Point mutations in a nanobody directed at ribosomal silencing factor RsfS

Target, RsfS from Gammaproteobacteria: MQSKTLREFIIDKLDDLKGDAIVAIDVQGKSDITDCMILCTGTSTRHVSALADNLIQESRLAGIRALGTEGQKLSDWVVIDFGEVIVHVMQEESRRVYELEALWSE

Starting binder, a 123-residue nanobody (VHH): EVQLVESGGGLVQPGGSLRLSCAASGFTISKYIMSWVRQAPGKGLEWIGRILLKGNTEYNPSLESLVTISRDNSKNTLYLQMNSLRAEDTATYYCARASPFFGPNGLSGLMYWGQGTTVTVSS

Backbone model:
């Protein structure tokens, strides 16, 4: 398992398109379904969409295939499942409402 | 250990009301996003709604007028109030706790499920 390497790749790609407030949370002790959750804020639905689309495209080019995505229709909250890492790209309002950091940081 | 136990199911007449309970143990219910889900006989899972950390709720648009989700933090218990019940509301009702895979799809990322409580709507 190389989730640390995948984590670093994902953070780099989100940062390339100026994703905001990027946080990685280790959830191995709290969940059996993934090792890490990465949160990123986009400033608009277009920015959220661009962050998500770029990550999916760049990961594919690097030989890393996303297992699934949700939320691209509205793009206020997009989830990208890489298996060992789950990525949430959200507008600030959605990020504030759902408080995923508080939910999983304990 | 994390446990969720649903109760309050039973036989109810069309047009009736029922309140289901989900008693949680092993965790503090107010620190998690909690959902209600149902499964009619021979059908797939249908998401009913969820309650967020601050207590605001979100519902399946098709059920929003019929249901209300609430919680009592002092009893560590989640509730589902159902009104104007119809035969099509006959189902097993489950509560579930969110996982890190939680997302816009209400059925995604649900972990730790109760055993369910059965509601039958029949005259």
């Amino acid at each position: 398992m190389q989730s640390k390497t995948l984590r670093e790749f994902i953070i780099d790609k989100l940062d390339d398109l100026k994703g905001d407030a990027i946080v990685a949370i280790d959830v191995q002790g709290k969940s059996d379904i993934t090792d890490c959750m990465i949160l990123c804020t986009g400033t608009s639905t277009r920015h959220v969409s661009a962050l998500a689309d770029n990550l999916i495209q760049e990961s594919r080019l690097a030989g890393i295939r996303a297992l699934g995505t949700e939320g691209q229709k509205l793009s206020d909250w997009v989830v990208i499942d890489f298996g060992e890492v789950i990525v949430h790209v959200m507008q600030e309002e959605s990020r504030r409402v759902y408080e995923l950091e508080a939910l999983w940081s304990e | 250990e994390v446990q969720l136990v649903e109760s309050g199911g039973g036989l109810v007449q069309p047009g009736g009301s029922l309140r289901l309970s989900c008693a949680a143990s092993g965790f503090t219910i107010s620190k998690y996003i909690m959902s209600w889900v149902r499964q009619a006989p021979g059908k797939g899972l249908e998401w009913i709604g969820r309650i967020l950390l601050k207590g605001n709720t979100e519902y399946n648009p098709s059920l929003e007028s019929l249901v209300t989700i609430s919680r009592d933090n002092s009893k560590n218990t989640l509730y589902l109030q159902m009104n104007s019940l119809r035969a099509e509301d006959t189902a097993t009702y489950y509560c579930a706790r969110a996982s890190p895979f939680f997302g816009p799809n209400g059925l995604s990322g649900l972990m730790y499920w109760g055993q369910g409580t059965t509601v039958t709507v029949s005259s």

The site on RsfS combined strand residues (including Glu70, Trp77, Asp81, Ile86 and His88), a loop bearing Ile33, and the partly helical C-terminal segment from Val97 to Glu106. In the starting design, the binder's CDR3 lay against the strands, CDR2 met target Val97 to Glu99, and CDR1 reached target Leu103 and Glu106. Residues are numbered sequentially along each chain, not by an antibody scheme.

All structures were computed rather than measured, and every effect on binding should be read as a prediction drawn from them. Each round introduced a mutation into the reference, meaning the best design up to that point, beginning with the starting binder.

Round 1. In terms of predicted binding, G103H in CDR3 made the binder inferior to the reference. Gly103 had only grazed target Glu70, Trp77 and Val79, and with histidine there the binder could not be placed reliably. A position so close to the strands may have had no room for a ring, or the loop may have needed a backbone conformation that glycine adopts most easily. Glycine was retained.

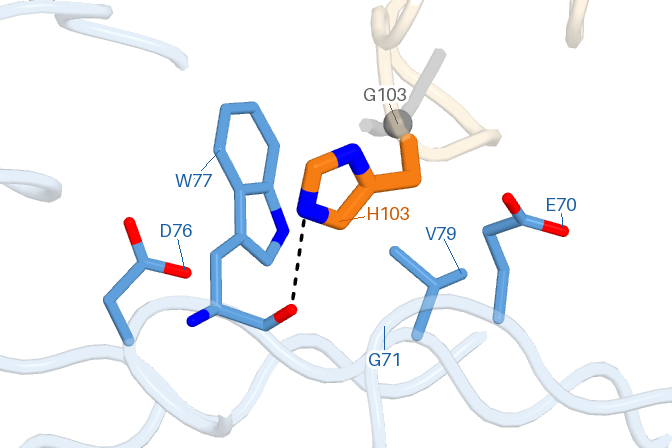
Mutation G103H near target Glu70, Trp77 and Val79, with the old residue in gray, the new one in orange and target residues in blue. Only one of the repeated predictions is pictured each time, with dashes for its possible hydrogen bonds; some don't hold up in repeat predictions, and the text doesn't count them.

Round 2. N105D in CDR3 was a likely setback in the model and was discarded. Asn105 had formed a backbone hydrogen bond with target Glu70, whereas the variant gave no dependable complex. Aspartate is nearly the same size as asparagine but carries a negative charge, so repulsion from the target glutamate was a plausible cause.

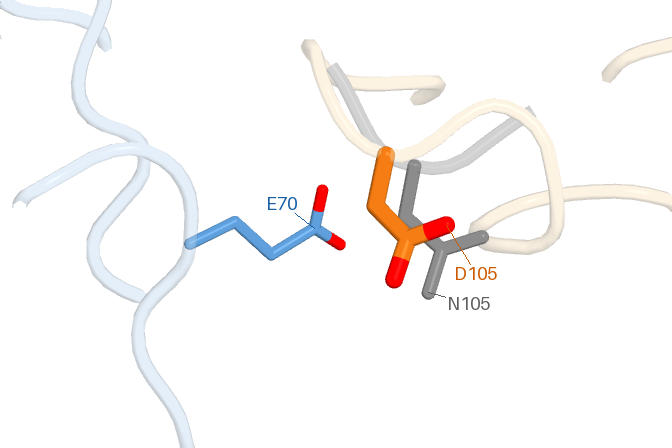
Mutation N105D beside target Glu70.

Round 3. In this model, A98E at the base of CDR3 appeared to leave the binder worse at binding RsfS. Ala98 had made no persistent contact with the target, and the variant's binding mode was uncertain, so the contacts did not explain the result. A larger, charged side chain may have disturbed the footing of the loop. Alanine stayed.

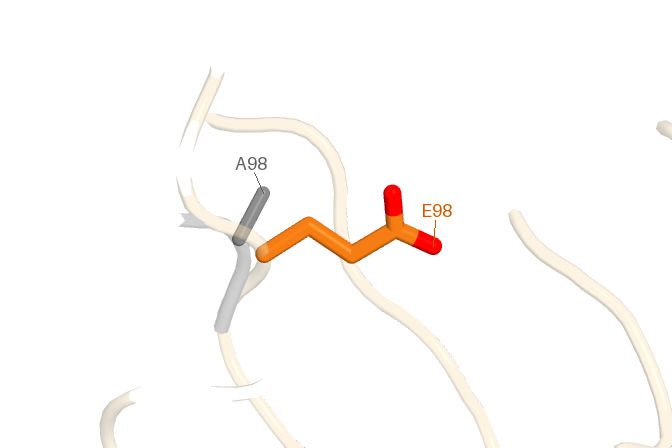
Mutation A98E superimposed on the reference pose, with no target residue near enough to be drawn.

Round 4. The predicted affinity conferred by L52K in CDR2 trailed that of the reference, and leucine was kept. Leu52 had rested against target Val97 and Tyr98, while the lysine variant had no well-defined position on the target. Those side chains offer a largely nonpolar surface, which would presumably do little to compensate a charged amine for the loss of surrounding water.

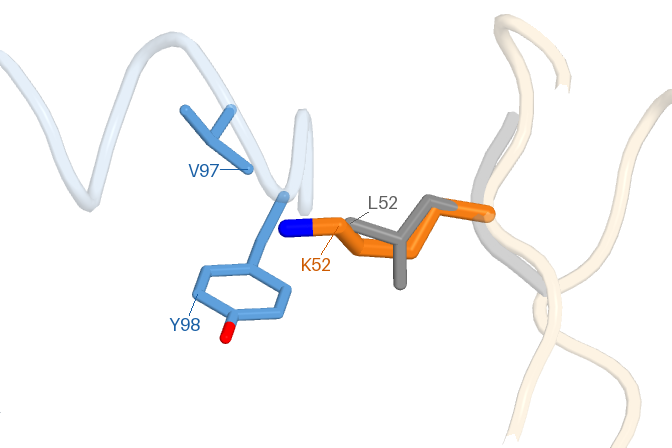
Mutation L52K superimposed on the reference pose, with target Val97 and Tyr98.

Round 5. Given L53Y in CDR2, the model expected diminished binding. Leu53 had lain against target Glu99, and no trustworthy arrangement emerged for the variant. The longer, more rigid tyrosine may have been hard to accommodate beside the target's C-terminal segment. The reference was unchanged.

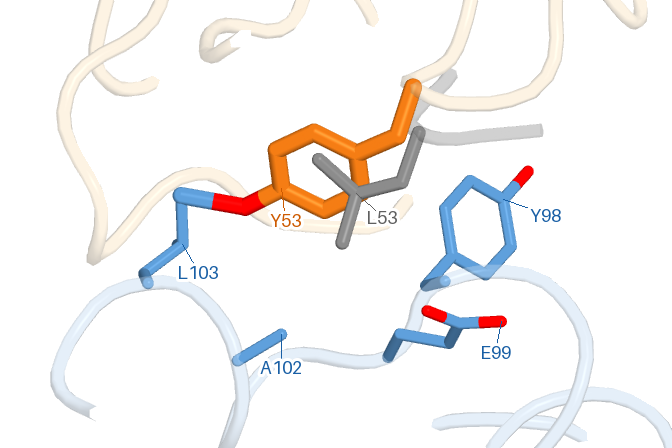
Mutation L53Y with target Tyr98, Glu99, Ala102 and Leu103.

Round 6. Once L52Q was in the sequence, computed affinity was lower, and the mutation was dropped. The contacts of binder Leu52 with target Val97 and Tyr98 had no reliable counterpart in the variant, whose placement was unresolved. Glutamine is polar but neutral, which suggested that lysine's charge had not been the only difficulty and that this CDR2 position favored a hydrophobic side chain.

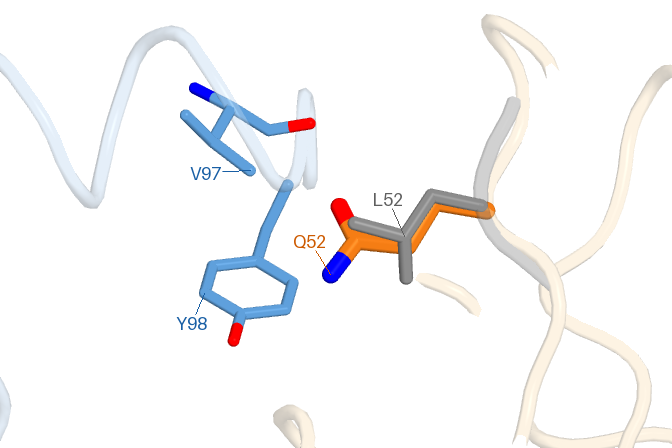
Mutation L52Q overlaid on the reference pose, beside target Val97 and Tyr98.

Round 7. For binding to RsfS, L52Y was predicted to make the binder inferior to the reference. Tyrosine could in principle have covered target Val97 and Tyr98 as leucine had, but the model did not settle on a complex. Taken with the lysine and glutamine variants, this implied that the patch preferred a moderately sized aliphatic side chain without a polar tip. Binder Leu52 remained.

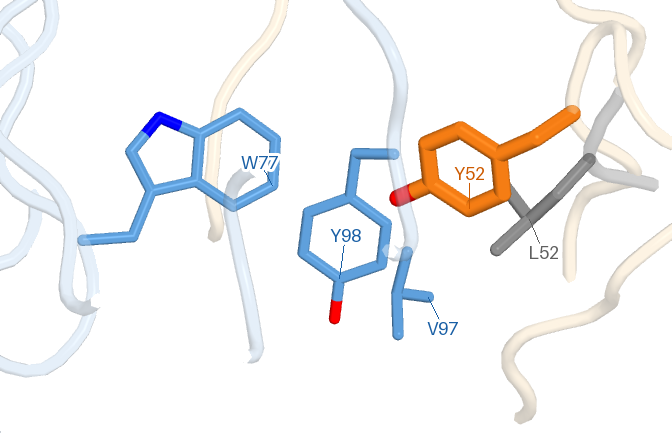
Mutation L52Y with target Trp77, Val97 and Tyr98.

Round 8. N105Y in CDR3 was likely a setback for modeled binding and was not adopted. The backbone hydrogen bond from Asn105 to target Glu70 could not be confirmed in the poorly defined variant complex. Tyrosine adds bulk without charge, so this result and that for aspartate together suggested a preference for a small, neutral residue here.

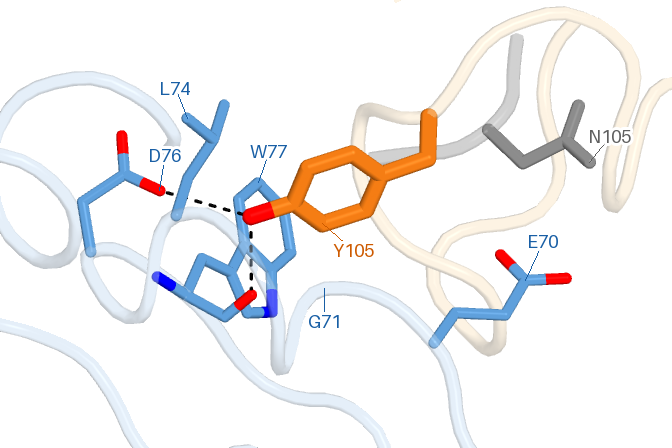
Mutation N105Y with target Glu70, Gly71, Leu74, Asp76 and Trp77.

Round 9. In the model, F102Y in CDR3 seemed to leave the nanobody a poorer binder. Phe102 had nestled among target Trp77, Tyr98 and Leu100, and the variant could not be positioned with any certainty. The only addition was a hydroxyl group, which may have crowded this hydrophobic cluster or been buried without a suitable partner. The mutation was set aside.

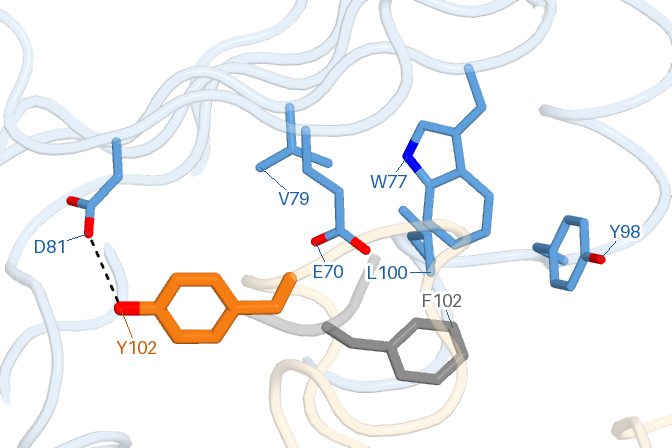
Mutation F102Y among target residues including Trp77, Asp81, Tyr98 and Leu100.

Round 10. The computed affinity with P104H in CDR3 fell short of that of the reference, so proline was retained. Pro104 had sat against target Gly71 and Trp77, but no credible contacts could be assigned to the histidine. Proline both restrains the backbone and presents a compact nonpolar ring suited to a tryptophan, and losing either property could have accounted for the result.

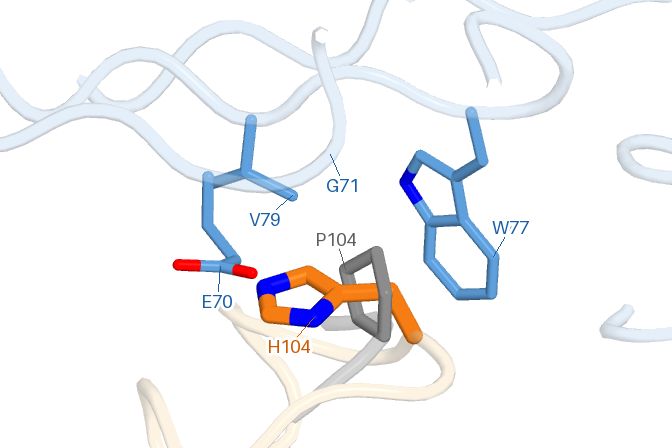
Mutation P104H with target Glu70, Gly71, Trp77 and Val79.

Round 11. With S108G in CDR3, the model anticipated weaker binding. Ser108 had been hydrogen-bonded to target Glu70, and the variant's orientation on the target was left in doubt. Glycine has no hydroxyl to offer a carboxylate and also loosens the backbone, so the loop probably lost a polar anchor, some rigidity, or both. Serine was kept.

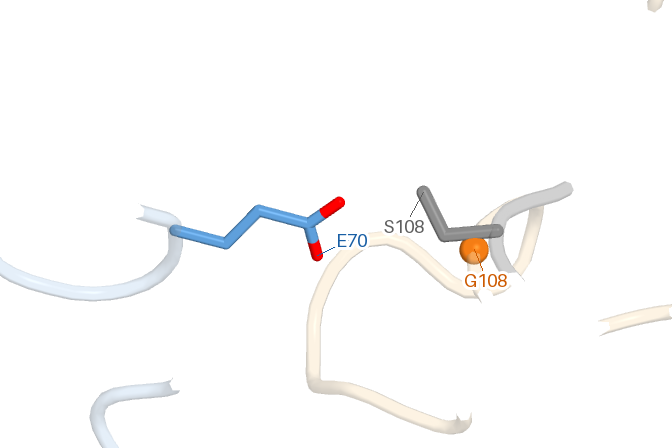
Mutation S108G beside target Glu70.

Round 12. After S99Y was introduced into CDR3, predicted affinity dropped, and the mutation was not carried forward. Ser99 had only brushed target Ile33, and the variant yielded no convincing complex. The loss of so slight a contact explained little, and it seemed more likely that an aromatic ring exceeded the space available.

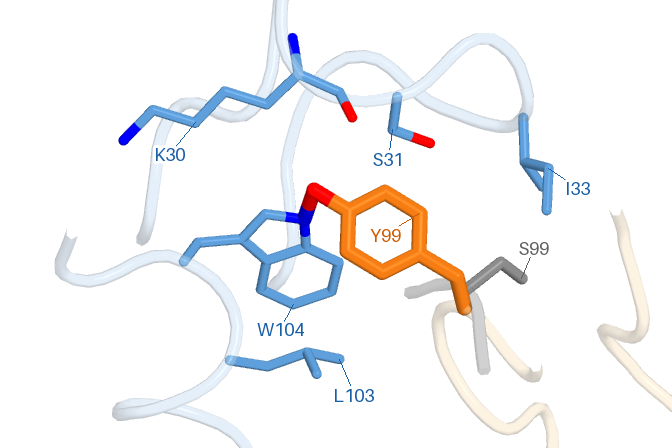
Mutation S99Y with target Lys30, Ser31, Ile33, Leu103 and Trp104.

Round 13. In terms of predicted binding, K54H in CDR2 left the binder about on par with the reference. Lys54 had leaned against target Glu99, and His54 formed a hydrogen bond to the same residue. The new bond may merely have offset the loss of lysine's contact and positive charge near the carboxylate. With no clear advantage to histidine, the reference kept lysine.

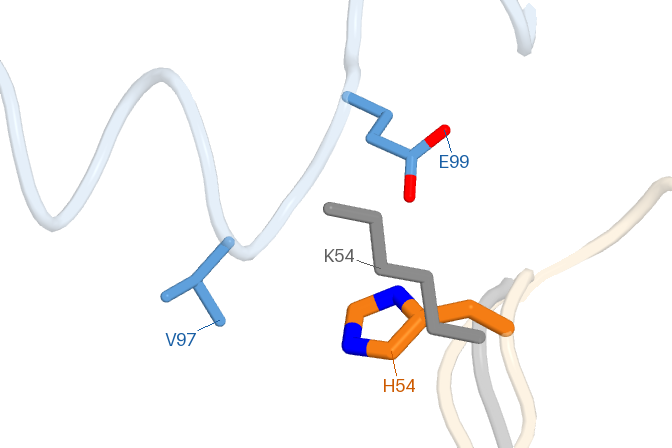
Mutation K54H with target Val97 and Glu99.

Round 14. S99R in CDR3 was a probable setback according to the model and was rejected. Where serine had made glancing contact with target Ile33, arginine gave no interpretable binding mode. Arginine and tyrosine differ chemically but are both large, which strengthened the inference that binder position 99 had room only for a small residue.

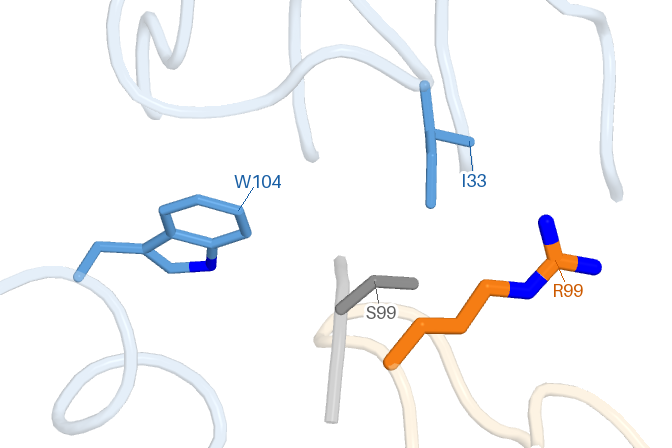
Mutation S99R with target Ile33 and Trp104.

Round 15. In this model, F101L in CDR3 appeared to leave the binder better at binding RsfS, and the variant became the reference. Leu101 engaged target Ile33, Asp81 and Ile86, just as Phe101 had. Elsewhere, the binder's own Ile33, in CDR1, gained a contact with target Leu103. Since the partners of position 101 were unchanged, the benefit may have come from shape, with the smaller leucine fitting the target's isoleucines better and letting CDR1 settle closer.

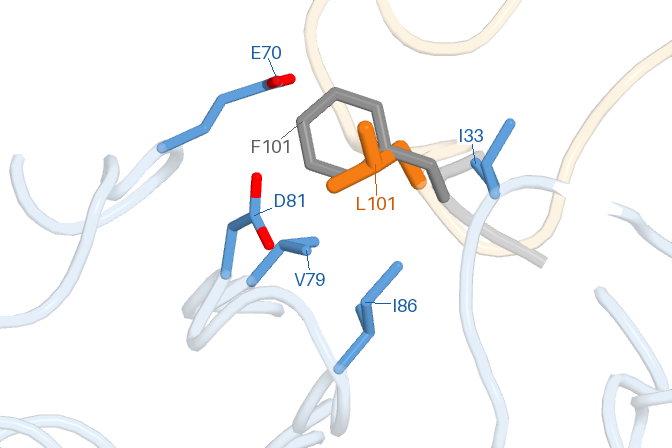
Mutation F101L with target Ile33, Glu70, Val79, Asp81 and Ile86.

Round 16. The predicted affinity conferred by F102I in CDR3 exceeded that of the reference carrying F101L, and both mutations went forward. In that reference Phe102 touched target Trp77 and Tyr98, whereas Ile102 touched target Trp77 and Leu100. Binder Leu52 regained its contact with target Val97, and binder Tyr32 lost its close contact with target Leu103. Set beside the tyrosine variant, the result suggested that this hydrophobic cluster favored a compact, wholly nonpolar side chain and did not require an aromatic one.

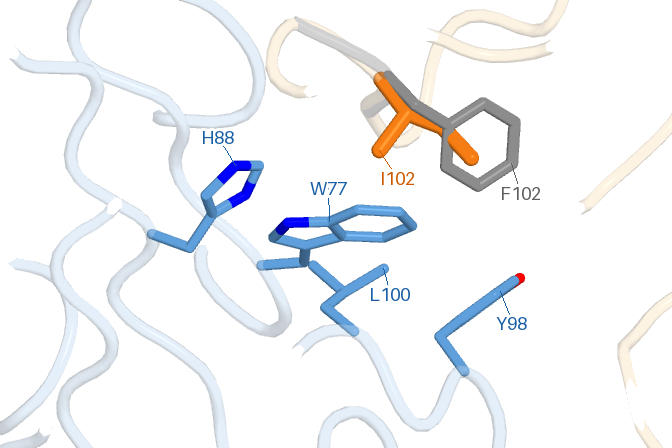
Mutation F102I with target Trp77, His88, Tyr98 and Leu100.

Round 17. Once Y32N in CDR1 was in the sequence, computed affinity was higher, and the variant replaced the reference. Tyr32 had by then only skimmed target Leu103 and Trp104, and Asn32 merely skimmed target Leu103. The larger changes lay elsewhere: binder Lys31 came to rest against target Glu106, and binder Met111 exchanged contact with target Ile33 for target Trp104. Asparagine's own contacts did not explain the gain, but removing an underused ring may have let other residues fit the target's C-terminal end more closely.

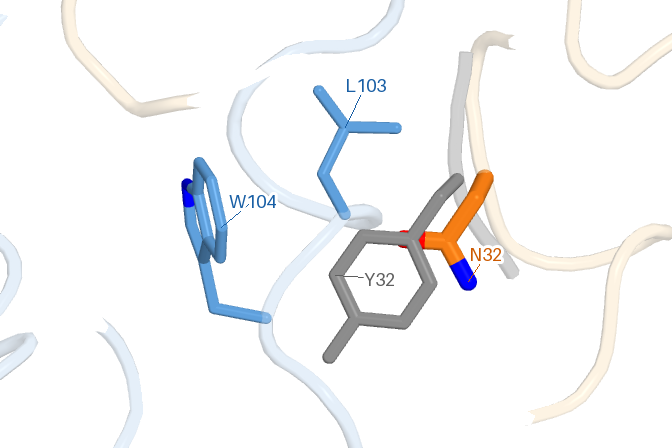
Mutation Y32N with target Leu103 and Trp104.

The best design overall carried Y32N, F101L and F102I, and its predicted binding was far better than that of the starting binder. Its interface was modeled with confidence.

Final binder: EVQLVESGGGLVQPGGSLRLSCAASGFTISKNIMSWVRQAPGKGLEWIGRILLKGNTEYNPSLESLVTISRDNSKNTLYLQMNSLRAEDTATYYCARASPLIGPNGLSGLMYWGQGTTVTVSS

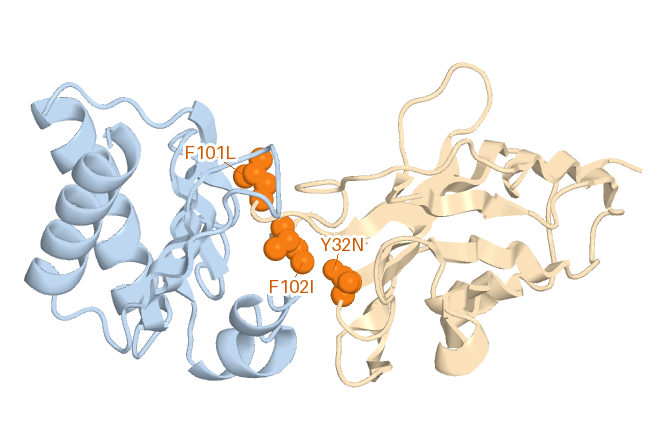
The whole final complex, with the target in pale blue, the binder in pale orange and the side chains that differ from the start as orange spheres.

The predictions favored an interface centered on a compact, nonpolar CDR3. Binder Pro100 lay against target Ser31, Thr34, Met37 and Trp104 and made a backbone hydrogen bond to target His88. Aliphatic side chains were preferred to phenylalanine at the next positions, with Leu101 on target Ile33, Asp81 and Ile86, and Ile102 on target Trp77 and Leu100. Binder Pro104 met target Glu70 and Trp77, the small, neutral Asn105 and Ser108 supplied hydrogen bonds to target Glu70, and binder Met111 covered target Trp104.

Along the target's C-terminal segment, the favored binder placed Leu52 on target Val97 and Tyr98, and Leu53 on target Glu99 and Leu103. Lysine and histidine served about equally at binder position 54, and asparagine was preferred to tyrosine at position 32. Binder Glu58 hydrogen-bonded to target Tyr98, binder Ile33 touched target Leu103, and binder Lys31 formed a salt bridge with target Glu106, although these positions were not varied.

In the binder, the predictions disfavored bulky replacements for Ala98, Ser99 and Gly103, polar or aromatic residues at position 52, tyrosine at 53, 102 or 105, a negative charge at 105, and the loss of the Pro104 ring or the Ser108 hydroxyl. Overall they favored modestly sized aliphatic side chains on the hydrophobic patches of RsfS and neutral hydrogen-bond donors beside its Glu70.